The starting design is an antibody Fv modelled against a ribosomal protein L11 methyltransferase from a termite gut metagenome, possibly a single domain of it. Its heavy chain (HC) and light chain (LC) lie across the target's strands and an adjoining helix. All structures and outcomes here are computed predictions rather than measurements.

Target: MNYLEFTFHTIPSTEIIHDVLSAVLGEVGFDSFMEHECGIKGYIPKEAFNKEAMEEALRDFPLDDVRISYIWQEAEDKDWNEEWEKNRQ

Starting design: VH: DVQLVESGGGLVQPGGSRKLSCAASGFTVSSYDMHWVRQAPEMGLEWVAYIYRKNGYQYYGDTVKGRFTISRDNPKNTLFLQMTSLRSEDTAMYYCARELGNDRIYFSGMAYWGQGTSVTVSS VL: NIMLTQSPSSLAVSAGERVTMSCKSTQSLQEGDDGKSVLAWYQQKPGQSPKLLIYWASTRYSGVPDRFTGSGSGTDFTLTINSVQPEDLAVYYCHQLILPFTFGGGTKLEIK

The predicted pose of the binder on its target:
Amino acid sequence: MNYLEFTFHTIPSTEIIHDVLSAVLGEVGFDSFMEHECGIKGYIPKEAFNKEAMEEALRDFPLDDVRISYIWQEAEDKDWNEEWEKNRQ
Amino acid sequence: DVQLVESGGGLVQPGGSRKLSCAASGFTVSSYDMHWVRQAPEMGLEWVAYIYRKNGYQYYGDTVKGRFTISRDNPKNTLFLQMTSLRSEDTAMYYCARELGNDRIYFSGMAYWGQGTSVTVSS
Amino acid sequence: NIMLTQSPSSLAVSAGERVTMSCKSTQSLQEGDDGKSVLAWYQQKPGQSPKLLIYWASTRYSGVPDRFTGSGSGTDFTLTINSVQPEDLAVYYCHQLILPFTFGGGTKLEIK
Repeated sequence: MNYLEFTFHTIPSTEIIHDVLSAVLGEVGFDSFMEHECGIKGYIPKEAFNKEAMEEALRDFPLDDVRISYIWQEAEDKDWNEEWEKNRQ
Repeated sequence: DVQLVESGGGLVQPGGSRKLSCAASGFTVSSYDMHWVRQAPEMGLEWVAYIYRKNGYQYYGDTVKGRFTISRDNPKNTLFLQMTSLRSEDTAMYYCARELGNDRIYFSGMAYWGQGTSVTVSS
Repeated sequence: NIMLTQSPSSLAVSAGERVTMSCKSTQSLQEGDDGKSVLAWYQQKPGQSPKLLIYWASTRYSGVPDRFTGSGSGTDFTLTINSVQPEDLAVYYCHQLILPFTFGGGTKLEIK
């Protein structure tokens, strides 16, 4: 269980921008997302993470006039399957 | 030659309002992210407000959210901070500042600062 | 919100000495190994506006003397003044640039 947790903030913060961001991040290996104030959280296996690919995709973001910033950390040590099932409900 | 000059400070009663101005020269205010930062007497720096260059989107520090409004008048090349419902803890020197770069991902920091304008909220 | 803790709160050294001060964040500011952590350092001399020294953790702003060096990544950041000069008397602030932005409480440097 080796996930990185990214917290993305968008300027501006809209559902359309968040949806496009999720799609862009999915193409570079992120496999799940959560709603977050002013942005989204994204999750990617550590082994799949490529920083240069992610940042290129963010710089090539398909909507103009959007600024995207992020922080990241190793995800907390918890049962991701159990958390996933809770969030589905 | 980049310059930022704040004005509009002074003495105000609690609950009152004050509008600060920041006259910019040497650059176009709408081409850069702009900030307001304050410093209470003998205290550290506190970020107050941010305006995004492209579409004028605004963000605020928690202590001023709902009471302060950052704005700009692009034809006049001027940044503003409208303050309302002022409290004694709003007493501070208020600086306007311009971000150094315009990277889409990474904020760089504030390379250009005005001299500040003082606001005193006294009961 | 990301909080920044600076230490020490103050110190006094003789001119020519090496000074190191710390800034620690409650969350990682790391973007990777290329040195672009979103952290800046400012110098504020008495009665003056802050001045940018370092941005992206380790990049020296134009005109800043070589004796100022920023380092660190993740949650632990350091400003070093290699040979302190009398004009370095100031308060030094770190500043993180992930919204909402925050400053550290400052480190006051005095010259004996």

Numbering is sequential along each chain, not by an antibody scheme, and residues without an HC or LC label belong to the target. CDR-H3 lies between the helix bearing Glu55 and Arg59 and the strand beginning at Arg67, which forms salt bridges with HC Asp33 and HC Glu99. The CDR-H2 tyrosines gather around Ile11, while the light chain reaches His9, Lys51, Ile71 and Trp72. Each variant is made from, and compared with, the best design so far, called the incumbent.

The first variant, HC D103K, reverses the charge of a CDR-H3 aspartate that forms a salt bridge with Arg59 and a backbone hydrogen bond with Arg67. The change is predicted to worsen binding. No reliable pose emerges, but replacing an attraction to Arg59 with a repulsion is the likely cause.

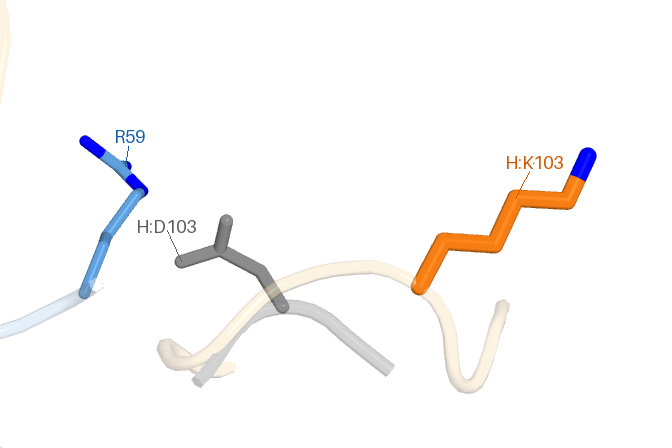
HC D103K is overlaid on the earlier pose beside Arg59, with the old side chain gray, the new one orange and the target blue. Here and below, any dashes link polar atoms that lie close in one sampled model; the text follows the consensus of the predictions, so the two can differ.

HC Y59F/I105V trims two side chains. HC Tyr59, in CDR-H2, hydrogen-bonds to the Thr10 backbone and touches Ile11 and Cys38, while HC Ile105, in CDR-H3, rests against Glu55, Leu58, Arg59 and Tyr70. The computed outcome, relative to the incumbent, is a loss. The binder's placement becomes uncertain, and either the missing hydroxyl or the reduced hydrophobic bulk could be responsible.

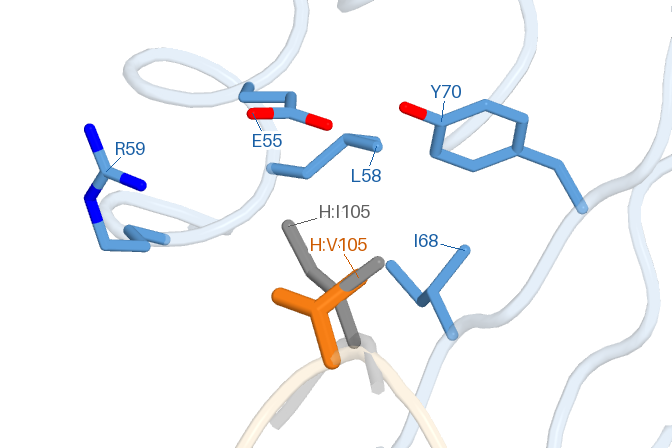
HC I105V is shown with Glu55, Leu58, Arg59, Ile68 and Tyr70.

HC R104F/LC L99S alters both third loops. HC Arg104 hydrogen-bonds to the backbones of Leu58, Leu63 and Val66, leans on Arg59 and pairs main chain to main chain with Ile68. LC Leu99 touches Ile11 and makes a backbone hydrogen bond with His9. Predicted binding after these changes is reduced, and the pose is unresolved. Phenylalanine cannot replace arginine's side-chain hydrogen bonds and serine offers Ile11 less surface, so either may contribute.

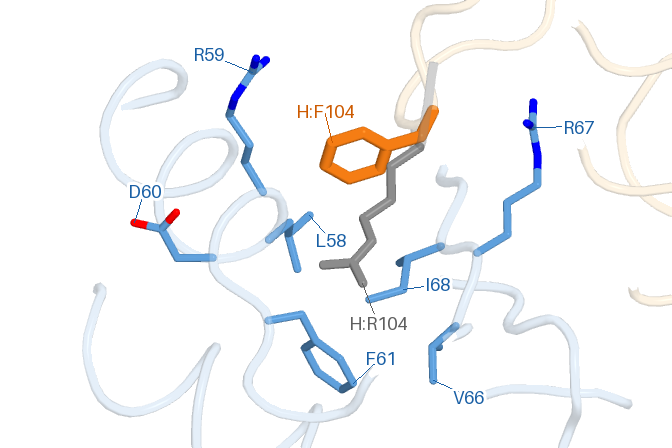
HC R104F is shown with Leu58 to Phe61 and Val66 to Ile68.

HC D33Y puts an aromatic ring in place of the CDR-H1 aspartate that pairs with Arg67. The prediction classes this variant as affinity-reducing. It yields no dependable structure, but tyrosine presumably cannot make up for the lost salt bridge.

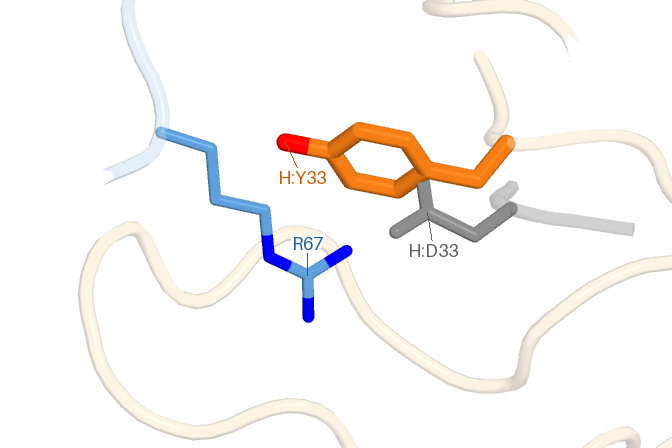
HC D33Y is shown beside Arg67.

HC D103E keeps the charge that pairs with Arg59 and lengthens the side chain by one methylene. Judged against the incumbent, it confers diminished binding in the model, with no settled pose. Since lysine also loses here, the site appears to need aspartate's shorter reach as well as its charge.

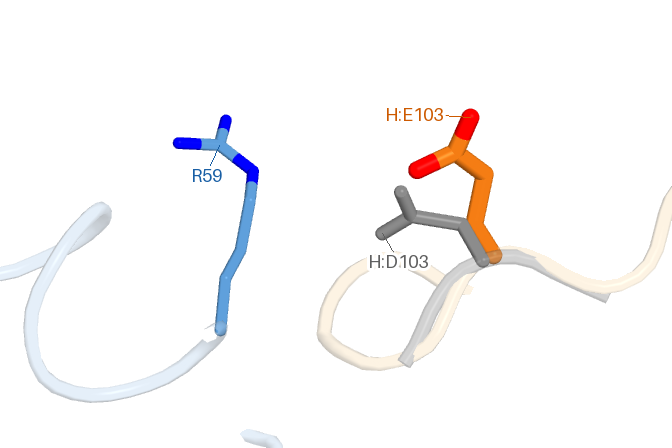
HC D103E is shown beside Arg59.

LC E31L/G32V makes CDR-L1 more hydrophobic. LC Glu31 has a backbone hydrogen bond with Lys51 but sits near the similarly charged Glu55, and LC Gly32 only grazes Lys51 and Trp72. The pair leaves the predicted hold on the target tighter, and this variant becomes the incumbent.

LC Leu31 now rests on Tyr70 and makes a backbone hydrogen bond with Trp72. LC Val32 nestles among Phe6, Phe49, Lys51, Glu55 and Tyr70, with a backbone hydrogen bond to the last. The heavy chain adjusts too: HC Ile105 trades Tyr70 for Ile68, and HC Tyr106 settles against Tyr70 but loses its hydrogen bond to Lys51. Covering an aromatic patch and relieving the repulsion from Glu55 may both help.

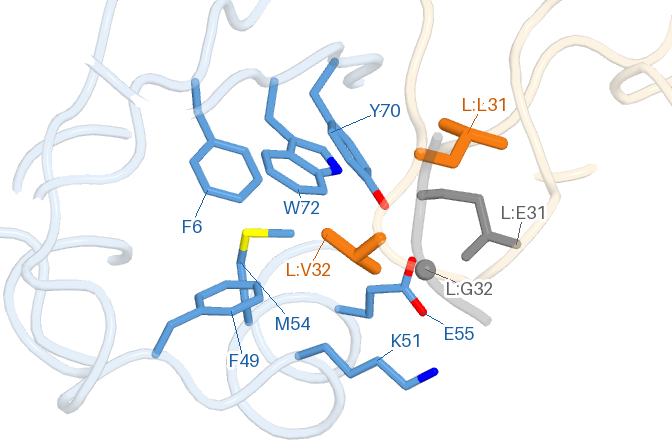
LC E31L/G32V is shown with Phe6, Phe49, Lys51, Met54, Glu55, Tyr70 and Trp72.

Consider next LC V32G, which withdraws the valine from Phe6, Phe49 and Tyr70 while retaining LC Leu31. It is predicted to worsen binding greatly, and the binder can no longer be placed with confidence. This isolates the valine as important, probably because it fills the patch and restrains a loop that glycine leaves flexible.

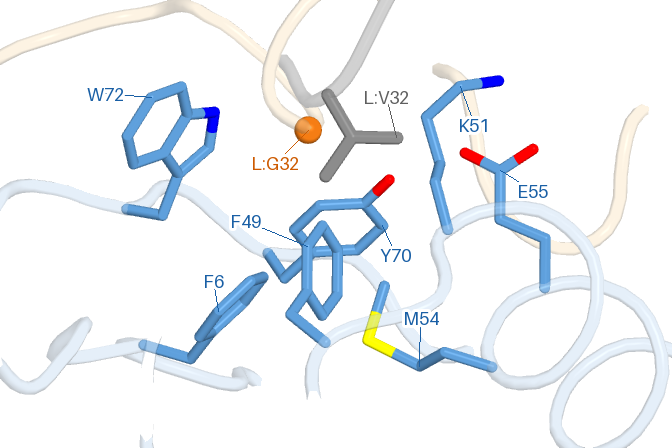
LC V32G is shown with Phe6, Phe49, Lys51, Met54, Glu55, Tyr70 and Trp72.

HC F107Q replaces a CDR-H3 ring lying against Ile11, Arg67 and Ser69 with a polar amide. The modelled outcome is a loss against the incumbent. Glutamine still meets Arg67 and Ser69 but not Ile11, which also loses contact with HC Tyr57, and the backbone hydrogen bond between HC Asp103 and Arg67 disappears. The smaller side chain may support the surrounding contacts less well.

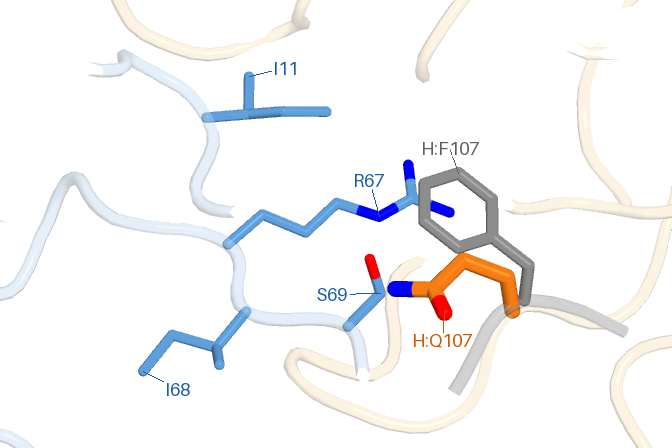
HC F107Q is shown with Ile11, Arg67, Ile68 and Ser69.

HC R104K/LC L29R combines a conservative change with a new charge in CDR-L1. In the incumbent, HC Arg104 hydrogen-bonds to the backbones of Arg59, Phe61, Leu63 and Val66, whereas LC Leu29 merely brushes Ile71. Binding after these changes is expected to be reduced. No trustworthy pose is available. Lysine's single amine probably cannot reproduce the guanidinium's spread of hydrogen bonds, although the light-chain change may also cost something.

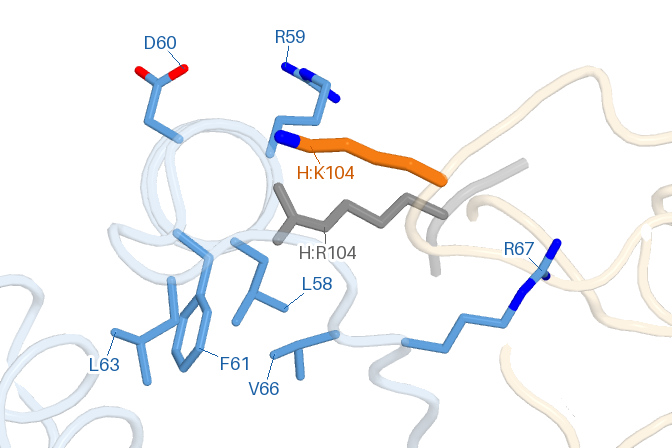
HC R104K is shown with Leu58 to Phe61, Leu63, Val66 and Arg67.

HC F107R substitutes a positive side chain for the ring touching Ile11, Arg67 and Ser69. This variant is predicted to be affinity-enhancing and becomes the incumbent. The arginine lies against Arg67 despite their like charges and no longer touches Ile11 or Ser69, while HC Tyr50 loses a hydrogen bond to Arg67. These contacts do not explain the gain, though the binder's acidic residues around Arg67 may make the added charge tolerable.

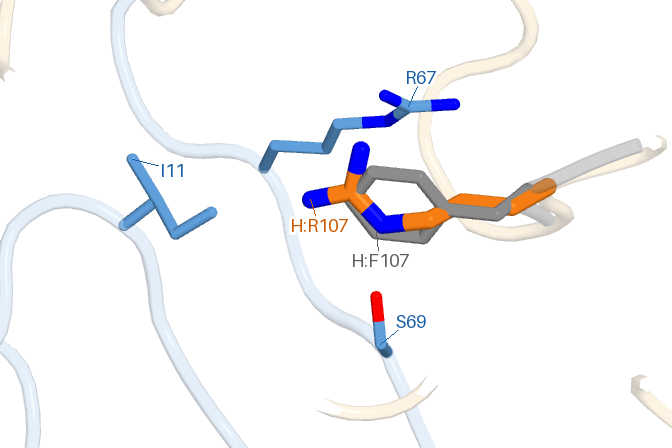
HC F107R is shown with Ile11, Arg67 and Ser69.

HC R107Y/LC L31F introduces two rings, replacing the arginine beside Arg67 and the leucine that contacts Tyr70 and Trp72. Judged against the incumbent, it confers greatly diminished predicted binding. The pose is indeterminate, and this variant alone cannot show which ring is responsible.

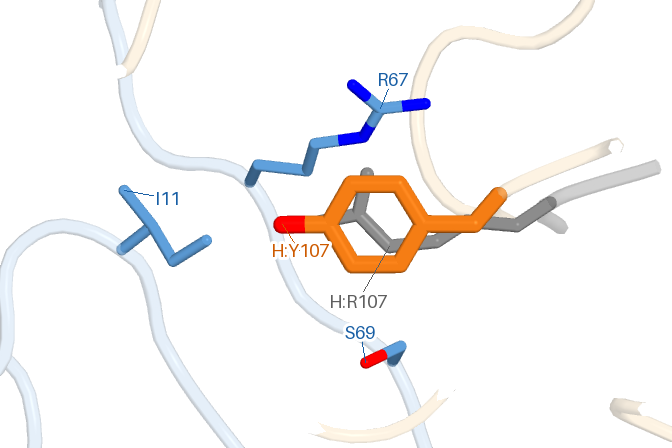
HC R107Y, one of the paired changes, is shown with Ile11, Arg67 and Ser69.

HC R107Y alone removes the like charge beside Arg67 and keeps LC Leu31. It leaves the computed hold about as it was, so the incumbent retains arginine. Tyrosine touches Arg67 and Ser69, and its comparable result suggests that a positive charge is not required here. The preceding loss therefore points to LC L31F, at least in that pairing, perhaps because a rigid ring fits poorly beside Tyr70.

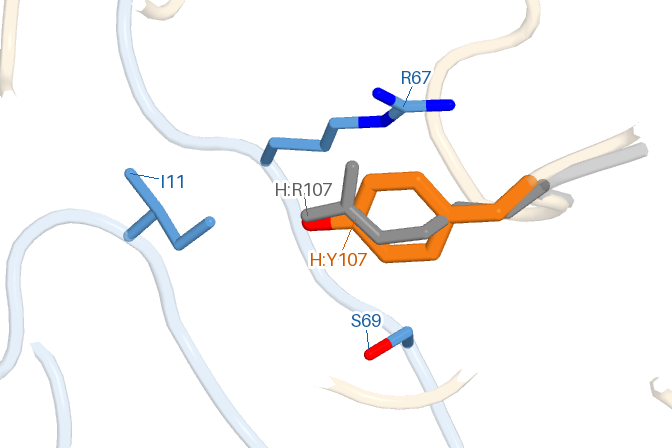
HC R107Y alone is shown with Ile11, Arg67 and Ser69.

Consider HC Y52H, which changes a CDR-H2 tyrosine spanning Ile11, Asp65 and Arg67. It sharply worsens modelled binding and leaves no convincing pose. The smaller, more polar imidazole probably cannot cover Ile11 while also reaching the other two residues.

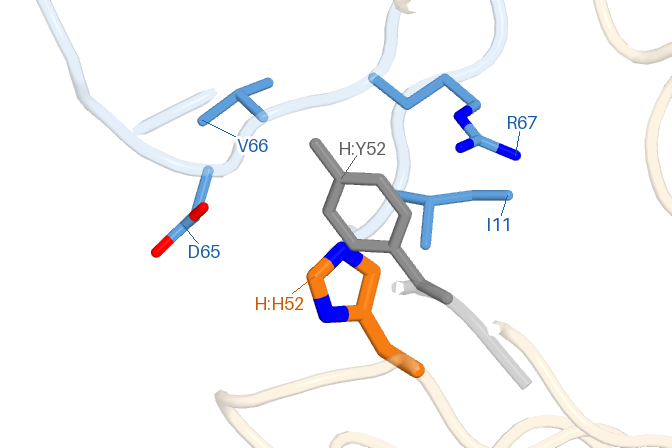
HC Y52H is shown with Ile11, Asp65, Val66 and Arg67.

HC R107Q/LC L29A neutralizes the side chain next to Arg67 and shortens the leucine that skims Ile71. The predicted outcome against the incumbent is a large loss. Glutamine still touches Arg67, but alanine makes no consistent target contact, and Arg67 loses both its packing with HC Tyr52 and its backbone hydrogen bond with HC Asp103. That bond also vanishes with HC F107Q, which casts suspicion on glutamine, although LC Leu29 may help shape its own loop.

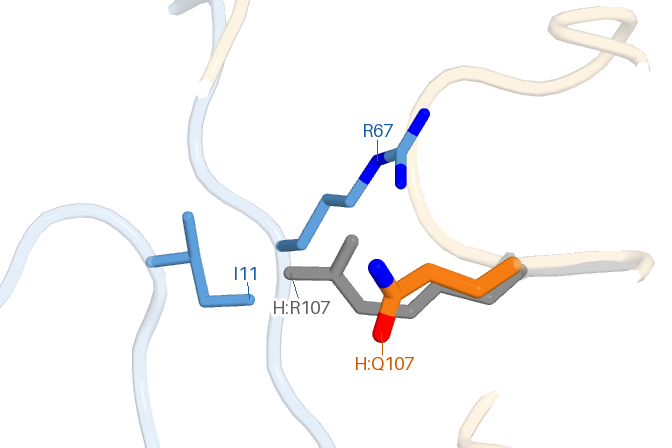
HC R107Q is shown with Ile11 and Arg67, with the earlier binder overlaid on the new pose.

HC R104E reverses the charge of the arginine that engages the backbone from Arg59 to Val66. Computed binding after this change is much reduced, and no pose is well supported. A carboxylate cannot donate hydrogen bonds to backbone carbonyls. A need for arginine's donors would fit this result and the earlier pairs containing phenylalanine and lysine.

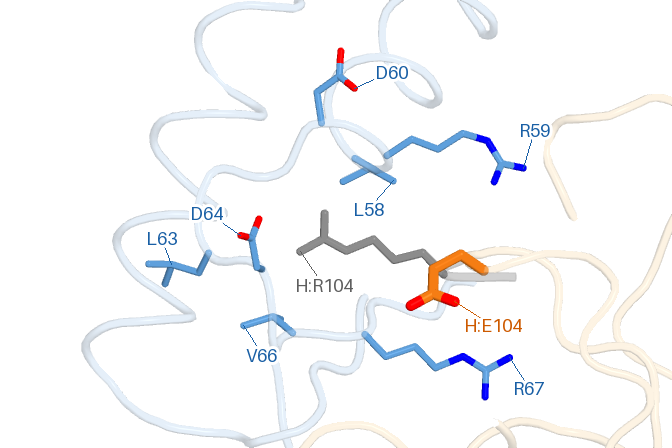
HC R104E is overlaid on the earlier pose with Leu58 to Asp60, Leu63, Asp64, Val66 and Arg67.

LC Q30P/L31Q alters neighbours in CDR-L1. LC Gln30 lies against Trp72 and pairs with its backbone, while LC Leu31 covers Tyr70 and also bonds to Trp72. The changes leave the predicted hold far looser. Proline now touches Tyr70 and Ile71, glutamine makes a backbone hydrogen bond with Lys51, and neither keeps its link to Trp72. Proline's lack of an amide hydrogen and the loss of leucine's hydrophobic surface are both plausible causes.

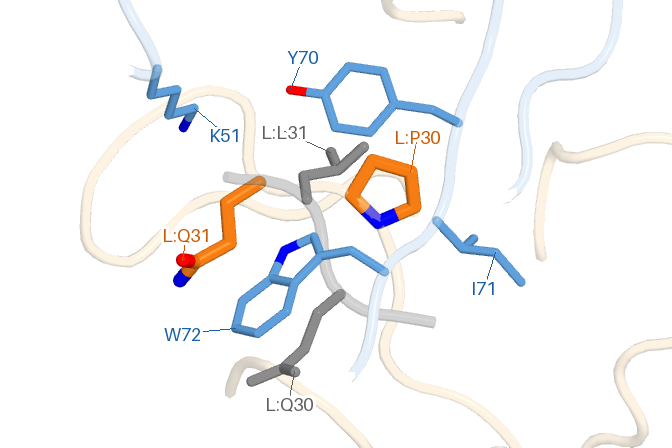
LC Q30P/L31Q is shown with Lys51, Tyr70, Ile71 and Trp72.

LC I98F enlarges a CDR-L3 residue that sits on His9, Ser69, Tyr70 and Ile71. The prediction classes it as strongly affinity-enhancing, and it is carried forward. Phenylalanine keeps those contacts and extends to Thr7, although LC Asp33 loses a salt bridge with Lys51. The broad ring probably covers the face of the two strands more completely.

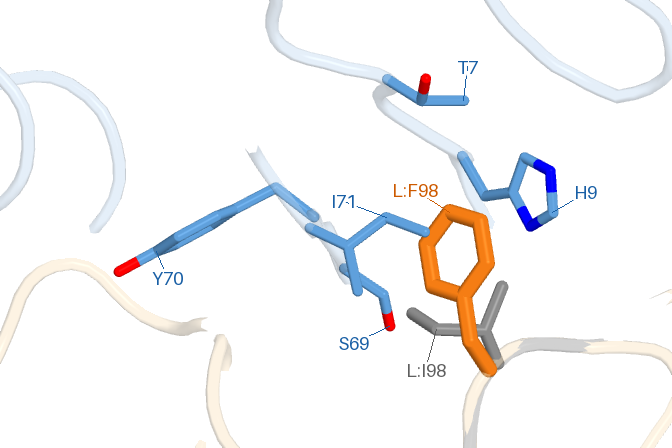
LC I98F is shown with Thr7, His9, Ser69, Tyr70 and Ile71.

The best design overall is thus HC F107R with LC E31L/G32V/I98F. It is predicted to bind far better than the starting design, with a confidently modelled interface.

Final design: VH: DVQLVESGGGLVQPGGSRKLSCAASGFTVSSYDMHWVRQAPEMGLEWVAYIYRKNGYQYYGDTVKGRFTISRDNPKNTLFLQMTSLRSEDTAMYYCARELGNDRIYRSGMAYWGQGTSVTVSS VL: NIMLTQSPSSLAVSAGERVTMSCKSTQSLQLVDDGKSVLAWYQQKPGQSPKLLIYWASTRYSGVPDRFTGSGSGTDFTLTINSVQPEDLAVYYCHQLFLPFTFGGGTKLEIK

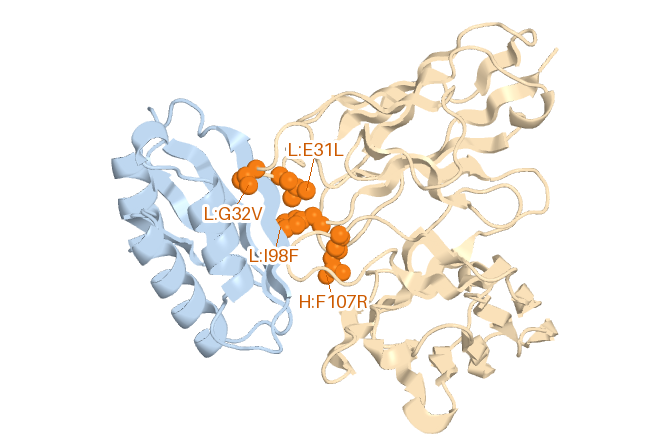
The final complex is shown with the target pale blue, the binder pale orange and the side chains changed from the start as orange spheres.

Against this target, the predictions favor a hydrophobic light-chain surface beside a precisely fitted polar network on the heavy chain. In the light chain, this means LC Val32 in the patch formed by Phe6, Phe49 and Tyr70, LC Leu31 against Tyr70, a backbone at LC position 30 that can pair with Trp72, and LC Phe98 across the strands. In the heavy chain, it means HC Arg104 donating hydrogen bonds to the target backbone, the short acids HC Asp103 and HC Asp33 facing Arg59 and Arg67 respectively, and HC Tyr52 spanning Ile11 and Arg67. HC position 107 does about equally well with arginine or tyrosine, and less well with phenylalanine or glutamine.

The predictions disfavor replacing either acid, even with glutamate at HC position 103, as well as an acid at HC position 104, histidine at HC position 52 and glycine at LC position 32. Paired changes also counsel against phenylalanine at LC position 31 and, less certainly, glutamine there or proline just before it.